User: How does an antibody grip a largely helical surface where hydrophobic side chains lie among lysines and glutamates? The target is a ribonuclease P protein component from Rikenellaceae.

Target: MTKVERLHTEGKKYYSYPYRLYVLDNTDGDADETVISVPKKIFKRAVKRNLVRRRTREALRHIKKECPDFAGKDILMVYTANEILEYGKIAECLSNALAKVAQGA

Starting antibody Fv: VH: QVQLQESGPGLVKPSETLSLTCTVSGGSITGAFIFWTWIRQSPGKGLEWIGHILLAGITDYNPSLKSRLTISIDTSKTQFSLKLSSVTAADTAIYYCVRENSAPPSDIWGQGTMVTVSS VL: DIQMTQSPSSLSASVGDRVTITCQASQDVYDNLNWYQQKPGKAPKLLIYDATNLQTGVPSRFSGSGSGTDFTFTISSLQPEDIATYFCQHYTYPGRAFGGGTKVEIK

In silico complex, binder last:
Amino acid sequence: MTKVERLHTEGKKYYSYPYRLYVLDNTDGDADETVISVPKKIFKRAVKRNLVRRRTREALRHIKKECPDFAGKDILMVYTANEILEYGKIAECLSNALAKVAQGA
Amino acid sequence: QVQLQESGPGLVKPSETLSLTCTVSGGSITGAFIFWTWIRQSPGKGLEWIGHILLAGITDYNPSLKSRLTISIDTSKTQFSLKLSSVTAADTAIYYCVRENSAPPSDIWGQGTMVTVSS
Amino acid sequence: DIQMTQSPSSLSASVGDRVTITCQASQDVYDNLNWYQQKPGKAPKLLIYDATNLQTGVPSRFSGSGSGTDFTFTISSLQPEDIATYFCQHYTYPGRAFGGGTKVEIK
């Protein structure tokens, strides 16, 4: 079972628009893994999917720099909006979503 | 213990810029889940979210105010500020600064400062 | 923009009564909905976060329920110190917005 499949199947679920999160504790001692999924069925063109991934990675990088509270976790992030949100909005929404993960630990 | 205090002129003339500062004392300003927020309240409109700034300088503004609004943060002074240009009587309200923390859930409000827009 | 419709705008009840306040969002806000209490002359205070969770130090007579677009705030047994205006607030994109408030008075 791939990491993504395990996260999707066994991970604890969190919902905060536009993100659906699946979280598992990383008990392997490996580097924490974060996977950003932008569904092809919503965005058929790769350039759009890559834009959402890039904005999400940049926001995530800033959040992780400021907060180690979800260290030791593998996270699958699924983007569910049917529009490409601006970077500032993605950063705000991702902060809201990841706060639930930090709270729920 | 974190405390917030609004400061600025209580009276502003129409068409001028409303400028407020929130001074944050007694705690850390660090954290990915902290939103530095301005909210106002008028007798007829209740509570209205103005906007906020995250520590990385990312802002989000109420669409109805966005064209006139700037929120900024000075982390070295533990202050954040509000500038609202071209004010009218409709901008008369009590202005609150708020530290919103989502993990752990908490918010800390200033006492509020009354701003009157009048000739 | 997501609009919050809060009902009723005011109510009067007796000490010990069950009080119910509702909020309806114009779009799905998931559980990203908070409830605030504002006593006269004071800033609002967070009571319930993410629809159902009591903030630390909040009496258990306060509760919240719902998800999506329909939310309910309940005071199981109204006390004199609960005289206040209560607001719902969402924090789901786009932006944030408060409900119009519910003024609660004692008969």

Advisor: It has to cover the nonpolar surface while finding partners for the polar groups it buries. All structures and outcomes here come from computation, not experiment. Numbering is sequential along each chain, and residues without a heavy-chain or light-chain label are the target's. Each mutant is compared with the template, the best design so far.

User: What about heavy-chain Asp60→Gln with light-chain Gly95→Asn? The aspartate forms a salt bridge with Lys89 but sits near the like-charged Glu92; the glycine has no steady contact.

Advisor: The pair is predicted to be neutral, so the template stays. The glutamine hydrogen-bonds to Glu86 and the Lys89 backbone, and the asparagine grazes Lys89. New hydrogen bonds and relieved repulsion may offset the lost salt bridge.

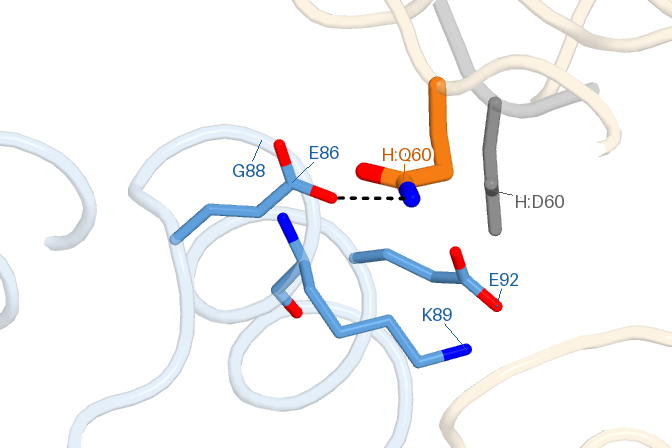
Heavy-chain Asp60→Gln near Glu86, Lys89 and Glu92, with the old side chain gray, the new one orange and target residues blue. Throughout, dashed lines are the polar contacts of just the one model drawn; the discussion ignores those that don't recur across predictions.

User: And heavy-chain Ser102→Met with light-chain Pro94→Ser? The original serine brushes Asn96, Ala99 and Gln103; the proline makes no lasting contact.

Advisor: This mutant is predicted to strengthen binding and becomes the template. The methionine's backbone hydrogen-bonds to Gln103, the new serine grazes Lys89, and the backbone of light-chain Tyr93 bonds to Lys89. The gains involve backbone atoms, suggesting better-seated loops.

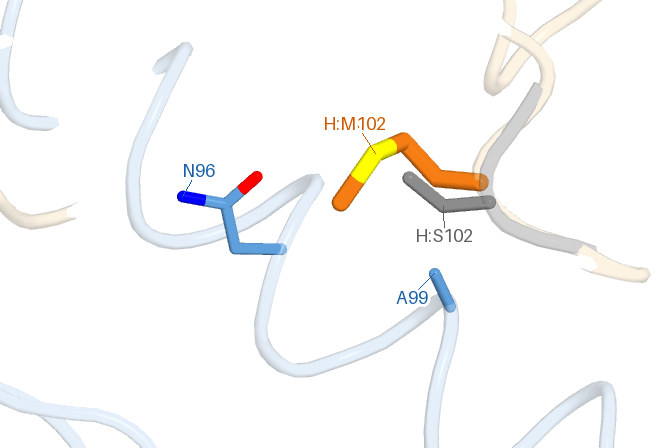
Heavy-chain Ser102→Met beside target Asn96 and Ala99.

User: Consider light-chain Tyr30→Arg and Tyr93→Leu. Both rings rest on Tyr17; the first also meets Tyr15, and the second residue has that backbone bond to Lys89.

Advisor: The predicted effect is strongly negative, and no reliable binding pose emerges. Removing both rings may leave the target's tyrosines poorly covered, but there are no contacts to confirm this.

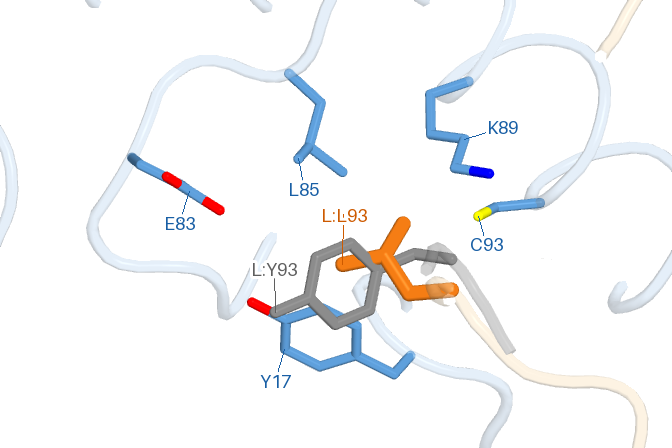
Light-chain Tyr93→Leu with target Tyr17, Leu85, Lys89 and Cys93.

User: What of heavy-chain Pro105→Leu and light-chain Tyr91→Ser? The proline lies against Gln103, the tyrosine against Asn96.

Advisor: They are predicted to weaken binding greatly. The leucine hardly reaches Gln103, and the serine loses steady contact. Heavy-chain Met102 also loses its hydrogen bond, and light-chain Arg96 its salt bridge to Glu92. The rigid proline or the bulky ring probably supports neighbouring contacts.

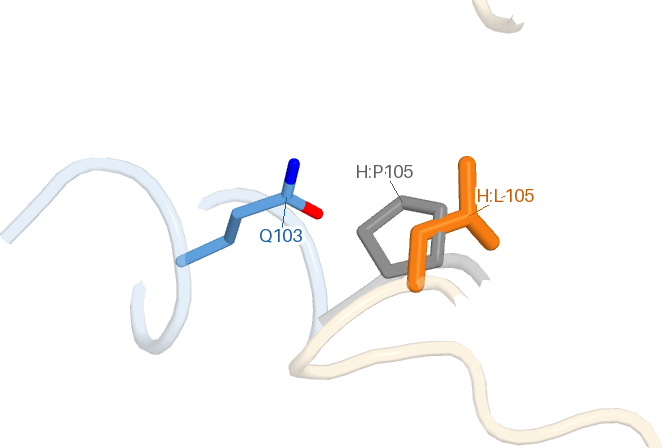
Heavy-chain Pro105→Leu beside target Gln103.

User: How do heavy-chain Ala32→Gly and light-chain Asn32→Glu fare? The alanine touches Glu66 and Cys67; the asparagine now only skims Ser16 and Lys100.

Advisor: They are predicted to boost binding, and both carry forward. The glycine makes a backbone-to-backbone hydrogen bond with Glu66, while heavy-chain Leu55 settles against His62, Ile63 and Glu66. The glutamate hydrogen-bonds to Ser16, packs against it and pairs with Lys100. Losing a methyl may let one loop approach, while a longer side chain extends the other's reach.

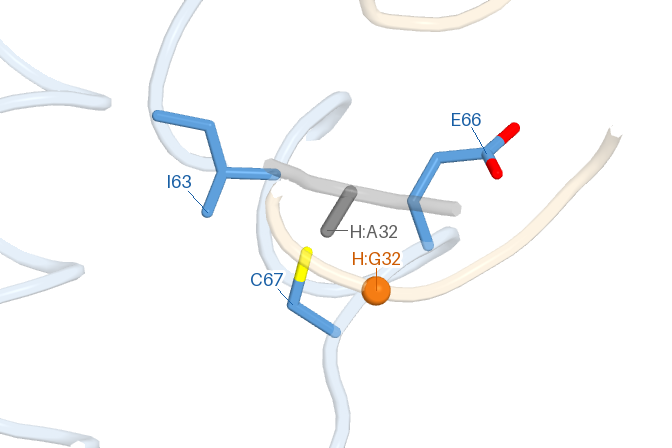
Heavy-chain Ala32→Gly near target Ile63, Glu66 and Cys67.

User: What happens with heavy-chain Leu55→Met and Asp60→Ser? The leucine covers His62, Ile63 and Glu66; the aspartate pairs with Lys89 and touches Glu92.

Advisor: The combination is predicted to be deleterious. Methionine keeps His62 and Ile63 but loses Glu66, and serine scarcely meets Lys89 or Glu92. Unlike the earlier glutamine, serine may be too short to compensate for the salt bridge.

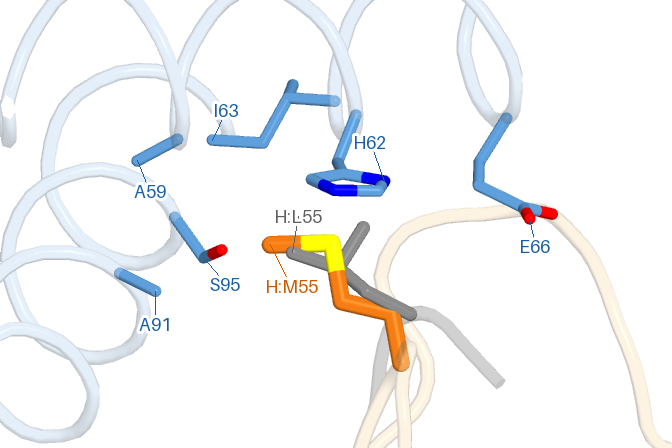
Heavy-chain Leu55→Met near target His62, Ile63 and Glu66.

User: And heavy-chain Phe33→Tyr with Met102→Ile? The phenylalanine nestles among Ile63, Cys67, Phe70, Ser95, Leu98, Ala99 and Ala102; the methionine's backbone bonds to Gln103.

Advisor: This is predicted to diminish binding sharply. The tyrosine loses Ile63 and Ser95, while the isoleucine packs against Asn96 and Ala99 without the Gln103 bond. A hydroxyl may fit poorly in this mostly nonpolar pocket, or the branched isoleucine may shift its loop.

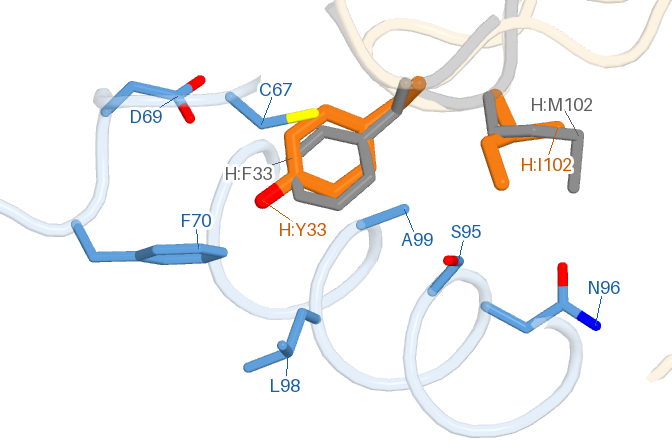
Heavy-chain Phe33→Tyr and Met102→Ile among target Cys67, Phe70, Asn96, Leu98 and Ala99.

User: What about heavy-chain Phe33→Thr and Phe35→Val? The first ring occupies that pocket, and the second lies on Glu92 and Ser95.

Advisor: The pair is predicted to be highly deleterious, and the antibody cannot be placed with confidence. Small branched side chains presumably cannot fill the space the rings leave.

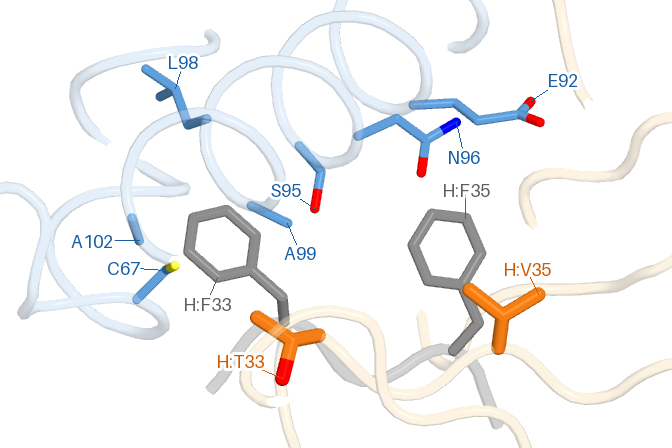
Heavy-chain Phe33→Thr and Phe35→Val with target Cys67, Glu92, Ser95 and Leu98.

User: Take light-chain Glu32→Asn and Ser94→Tyr. The glutamate engages Ser16 and Lys100; the serine just brushes Lys89.

Advisor: The predicted effect is negative. Asparagine hydrogen-bonds to Lys100 but gives up Ser16 and the salt bridge, and the tyrosine still only brushes Lys89. Shorter reach at light-chain position 32 is a plausible cause, though the added ring could contribute.

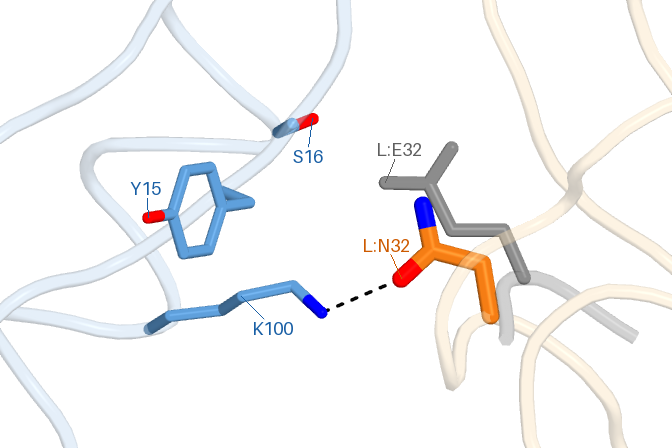
Light-chain Glu32→Asn near target Tyr15, Ser16 and Lys100.

User: How about heavy-chain Leu54→Phe with light-chain Tyr93→Arg? The leucine grazes Ala91, Glu92 and Ser95; the tyrosine rests on Tyr17 and bonds to Lys89 through its backbone.

Advisor: This mutant is predicted to be beneficial and becomes the template. The phenylalanine packs against Ala91 and Glu92, the arginine lies along Tyr17 and hydrogen-bonds to it, and light-chain Ser94 now bonds to Lys89. Fuller coverage of the helix and the added polar contacts likely outweigh some packing lost by heavy-chain Phe35 and Ile58.

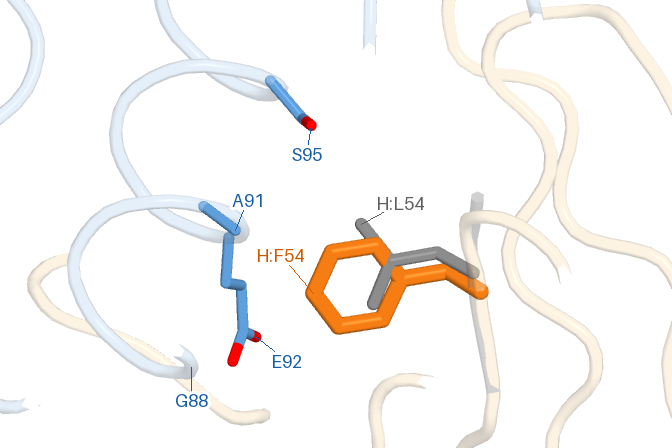
Heavy-chain Leu54→Phe beside target Gly88, Ala91, Glu92 and Ser95.

User: And heavy-chain Leu55→Ile with light-chain Tyr91→Phe? The leucine contacts His62, Ile63 and Glu66, with a backbone hydrogen bond to His62; the tyrosine touches Asn96.

Advisor: These conservative mutations are predicted to weaken binding severely. Isoleucine loses His62, while phenylalanine keeps Asn96. Branching nearer the backbone or the missing hydroxyl may matter, but the modest contact changes do not fully explain so large a drop.

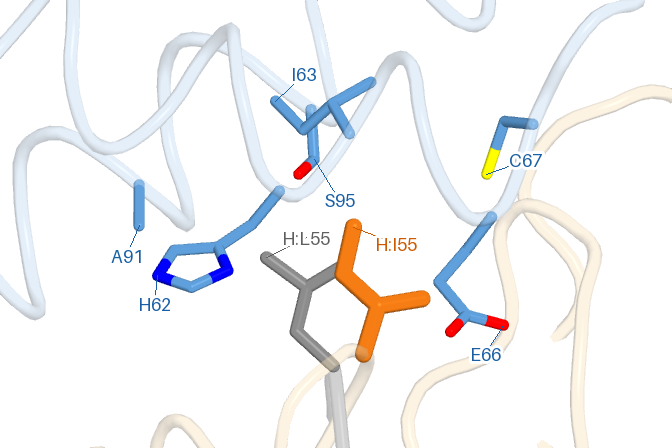
Heavy-chain Leu55→Ile near target His62, Ile63 and Glu66.

User: What do heavy-chain Ala56→Val and light-chain Glu32→Gln do? The alanine has no steady partner; the glutamate holds Ser16 and Lys100.

Advisor: Predicted binding is essentially unchanged, and the template stays. Valine reaches Glu66. Glutamine loses the Lys100 salt bridge but retains Ser16 and bonds to the Tyr17 backbone. Length and hydrogen bonding may matter more here than charge, unless the valine masks a loss.

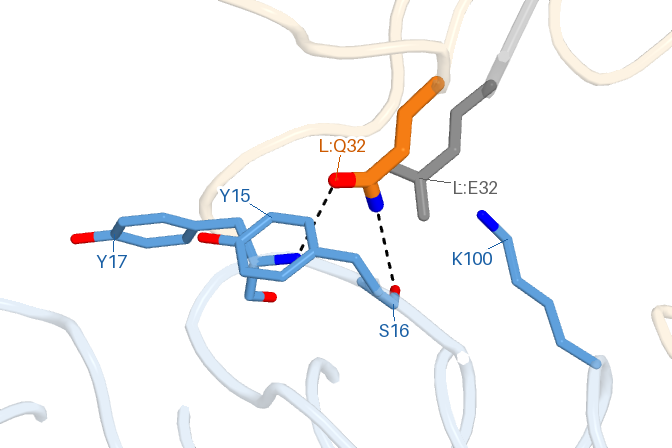
Light-chain Glu32→Gln with target Ser16, Tyr17 and Lys100.

User: Consider heavy-chain Leu55→Gly with light-chain Tyr49→Val. The leucine spans His62, Ile63 and Glu66, while the framework tyrosine skims Gln103.

Advisor: The predicted effect is large and negative. Glycine barely reaches Glu66, valine has no stable contact, and light-chain Arg93 and Ser94 lose their hydrogen bonds. Stripping the leucine's packing probably hurts, though the framework mutation could also disturb the loops.

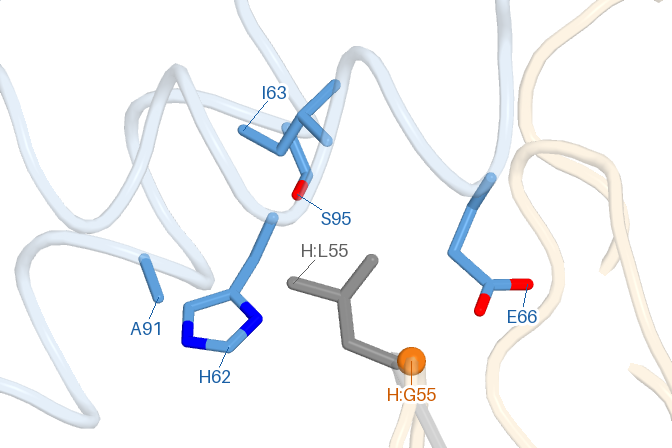
Heavy-chain Leu55→Gly near target His62, Ile63 and Glu66.

User: What about heavy-chain Leu55→His and Ala103→Ser? The leucine has the same partners, and the alanine sits against Ala99.

Advisor: They are predicted to diminish binding greatly. Histidine keeps Ile63 and hydrogen-bonds to Glu66 and Ser95, but loses His62; serine bonds to the Ala99 backbone. Heavy-chain Gly31 loses its Glu66 bond, and heavy-chain Pro105 leaves Gln103. The new polar contacts may not repay the cost of burying these groups and disturbing their neighbours.

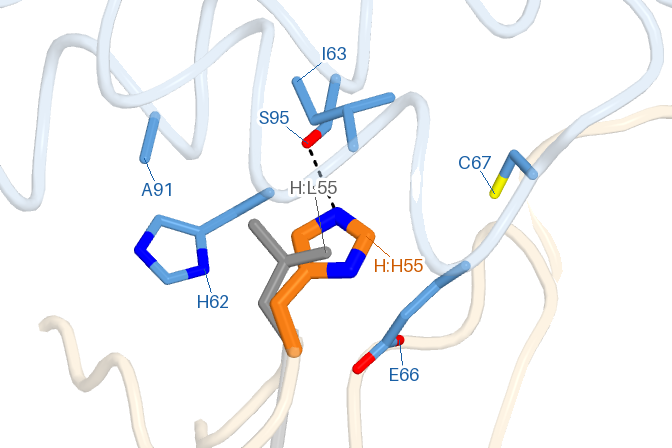
Heavy-chain Leu55→His among target His62, Ile63, Glu66 and Ser95.

User: And light-chain Glu32→Asn with Arg93→Thr? The glutamate bridges Ser16 and Lys100, and the arginine packs against and hydrogen-bonds to Tyr17.

Advisor: This mutant is predicted to weaken binding. Asparagine again keeps only a hydrogen bond to Lys100. Threonine touches Tyr17 and Cys93 and bonds to Lys89 through its backbone, but the Tyr17 hydrogen bond disappears, as does the one from light-chain Ser94 to Lys89. Either shorter side chain may lack the necessary reach.

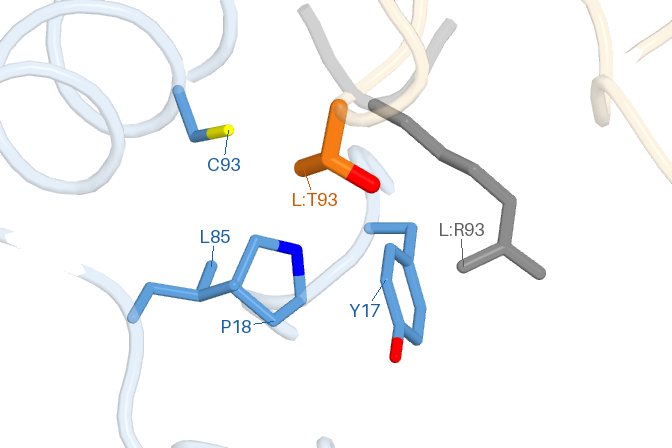
Light-chain Arg93→Thr near target Tyr17, Leu85 and Cys93.

User: Which design comes out best overall?

Advisor: The one carrying heavy-chain Ala32→Gly, Leu54→Phe and Ser102→Met with light-chain Asn32→Glu, Tyr93→Arg and Pro94→Ser. It is predicted to bind far better than the start, with a confidently modelled interface.

Its sequence: VH: QVQLQESGPGLVKPSETLSLTCTVSGGSITGGFIFWTWIRQSPGKGLEWIGHIFLAGITDYNPSLKSRLTISIDTSKTQFSLKLSSVTAADTAIYYCVRENMAPPSDIWGQGTMVTVSS VL: DIQMTQSPSSLSASVGDRVTITCQASQDVYDELNWYQQKPGKAPKLLIYDATNLQTGVPSRFSGSGSGTDFTFTISSLQPEDIATYFCQHYTRSGRAFGGGTKVEIK

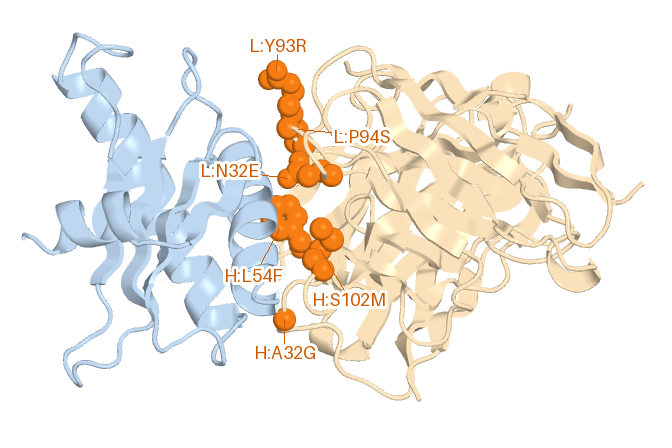
The whole final complex, with the target pale blue, the antibody pale orange and side chains that differ from the start as orange spheres.

User: So what does this target want from a binder?

Advisor: Mutations came in pairs, so individual preferences are inferences. On the heavy-chain side, the predictions favor Phe33 in the nonpolar pocket, Leu55 against His62 and Ile63, and aromatic rings at positions 35 and 54 over the Glu92 helix. Heavy-chain Gly32 and Met102 supply backbone bonds to Glu66 and Gln103, and heavy-chain position 60 appears to accept aspartate or glutamine near Lys89.

On the light-chain side, they favor glutamate or glutamine at position 32 to reach Ser16, Arg93 along Tyr17, Ser94 beside Lys89, and retaining Tyr30 and Tyr91. Light-chain Asp31 and Arg96 complement the charges of Lys100 and Glu92.

The predictions argue against shrinking the contacting rings, adding a hydroxyl to heavy-chain Phe33, replacing heavy-chain Leu55 or Pro105, shortening the polar side chains at light-chain positions 32 and 93, and trading snug packing for extra hydrogen bonds.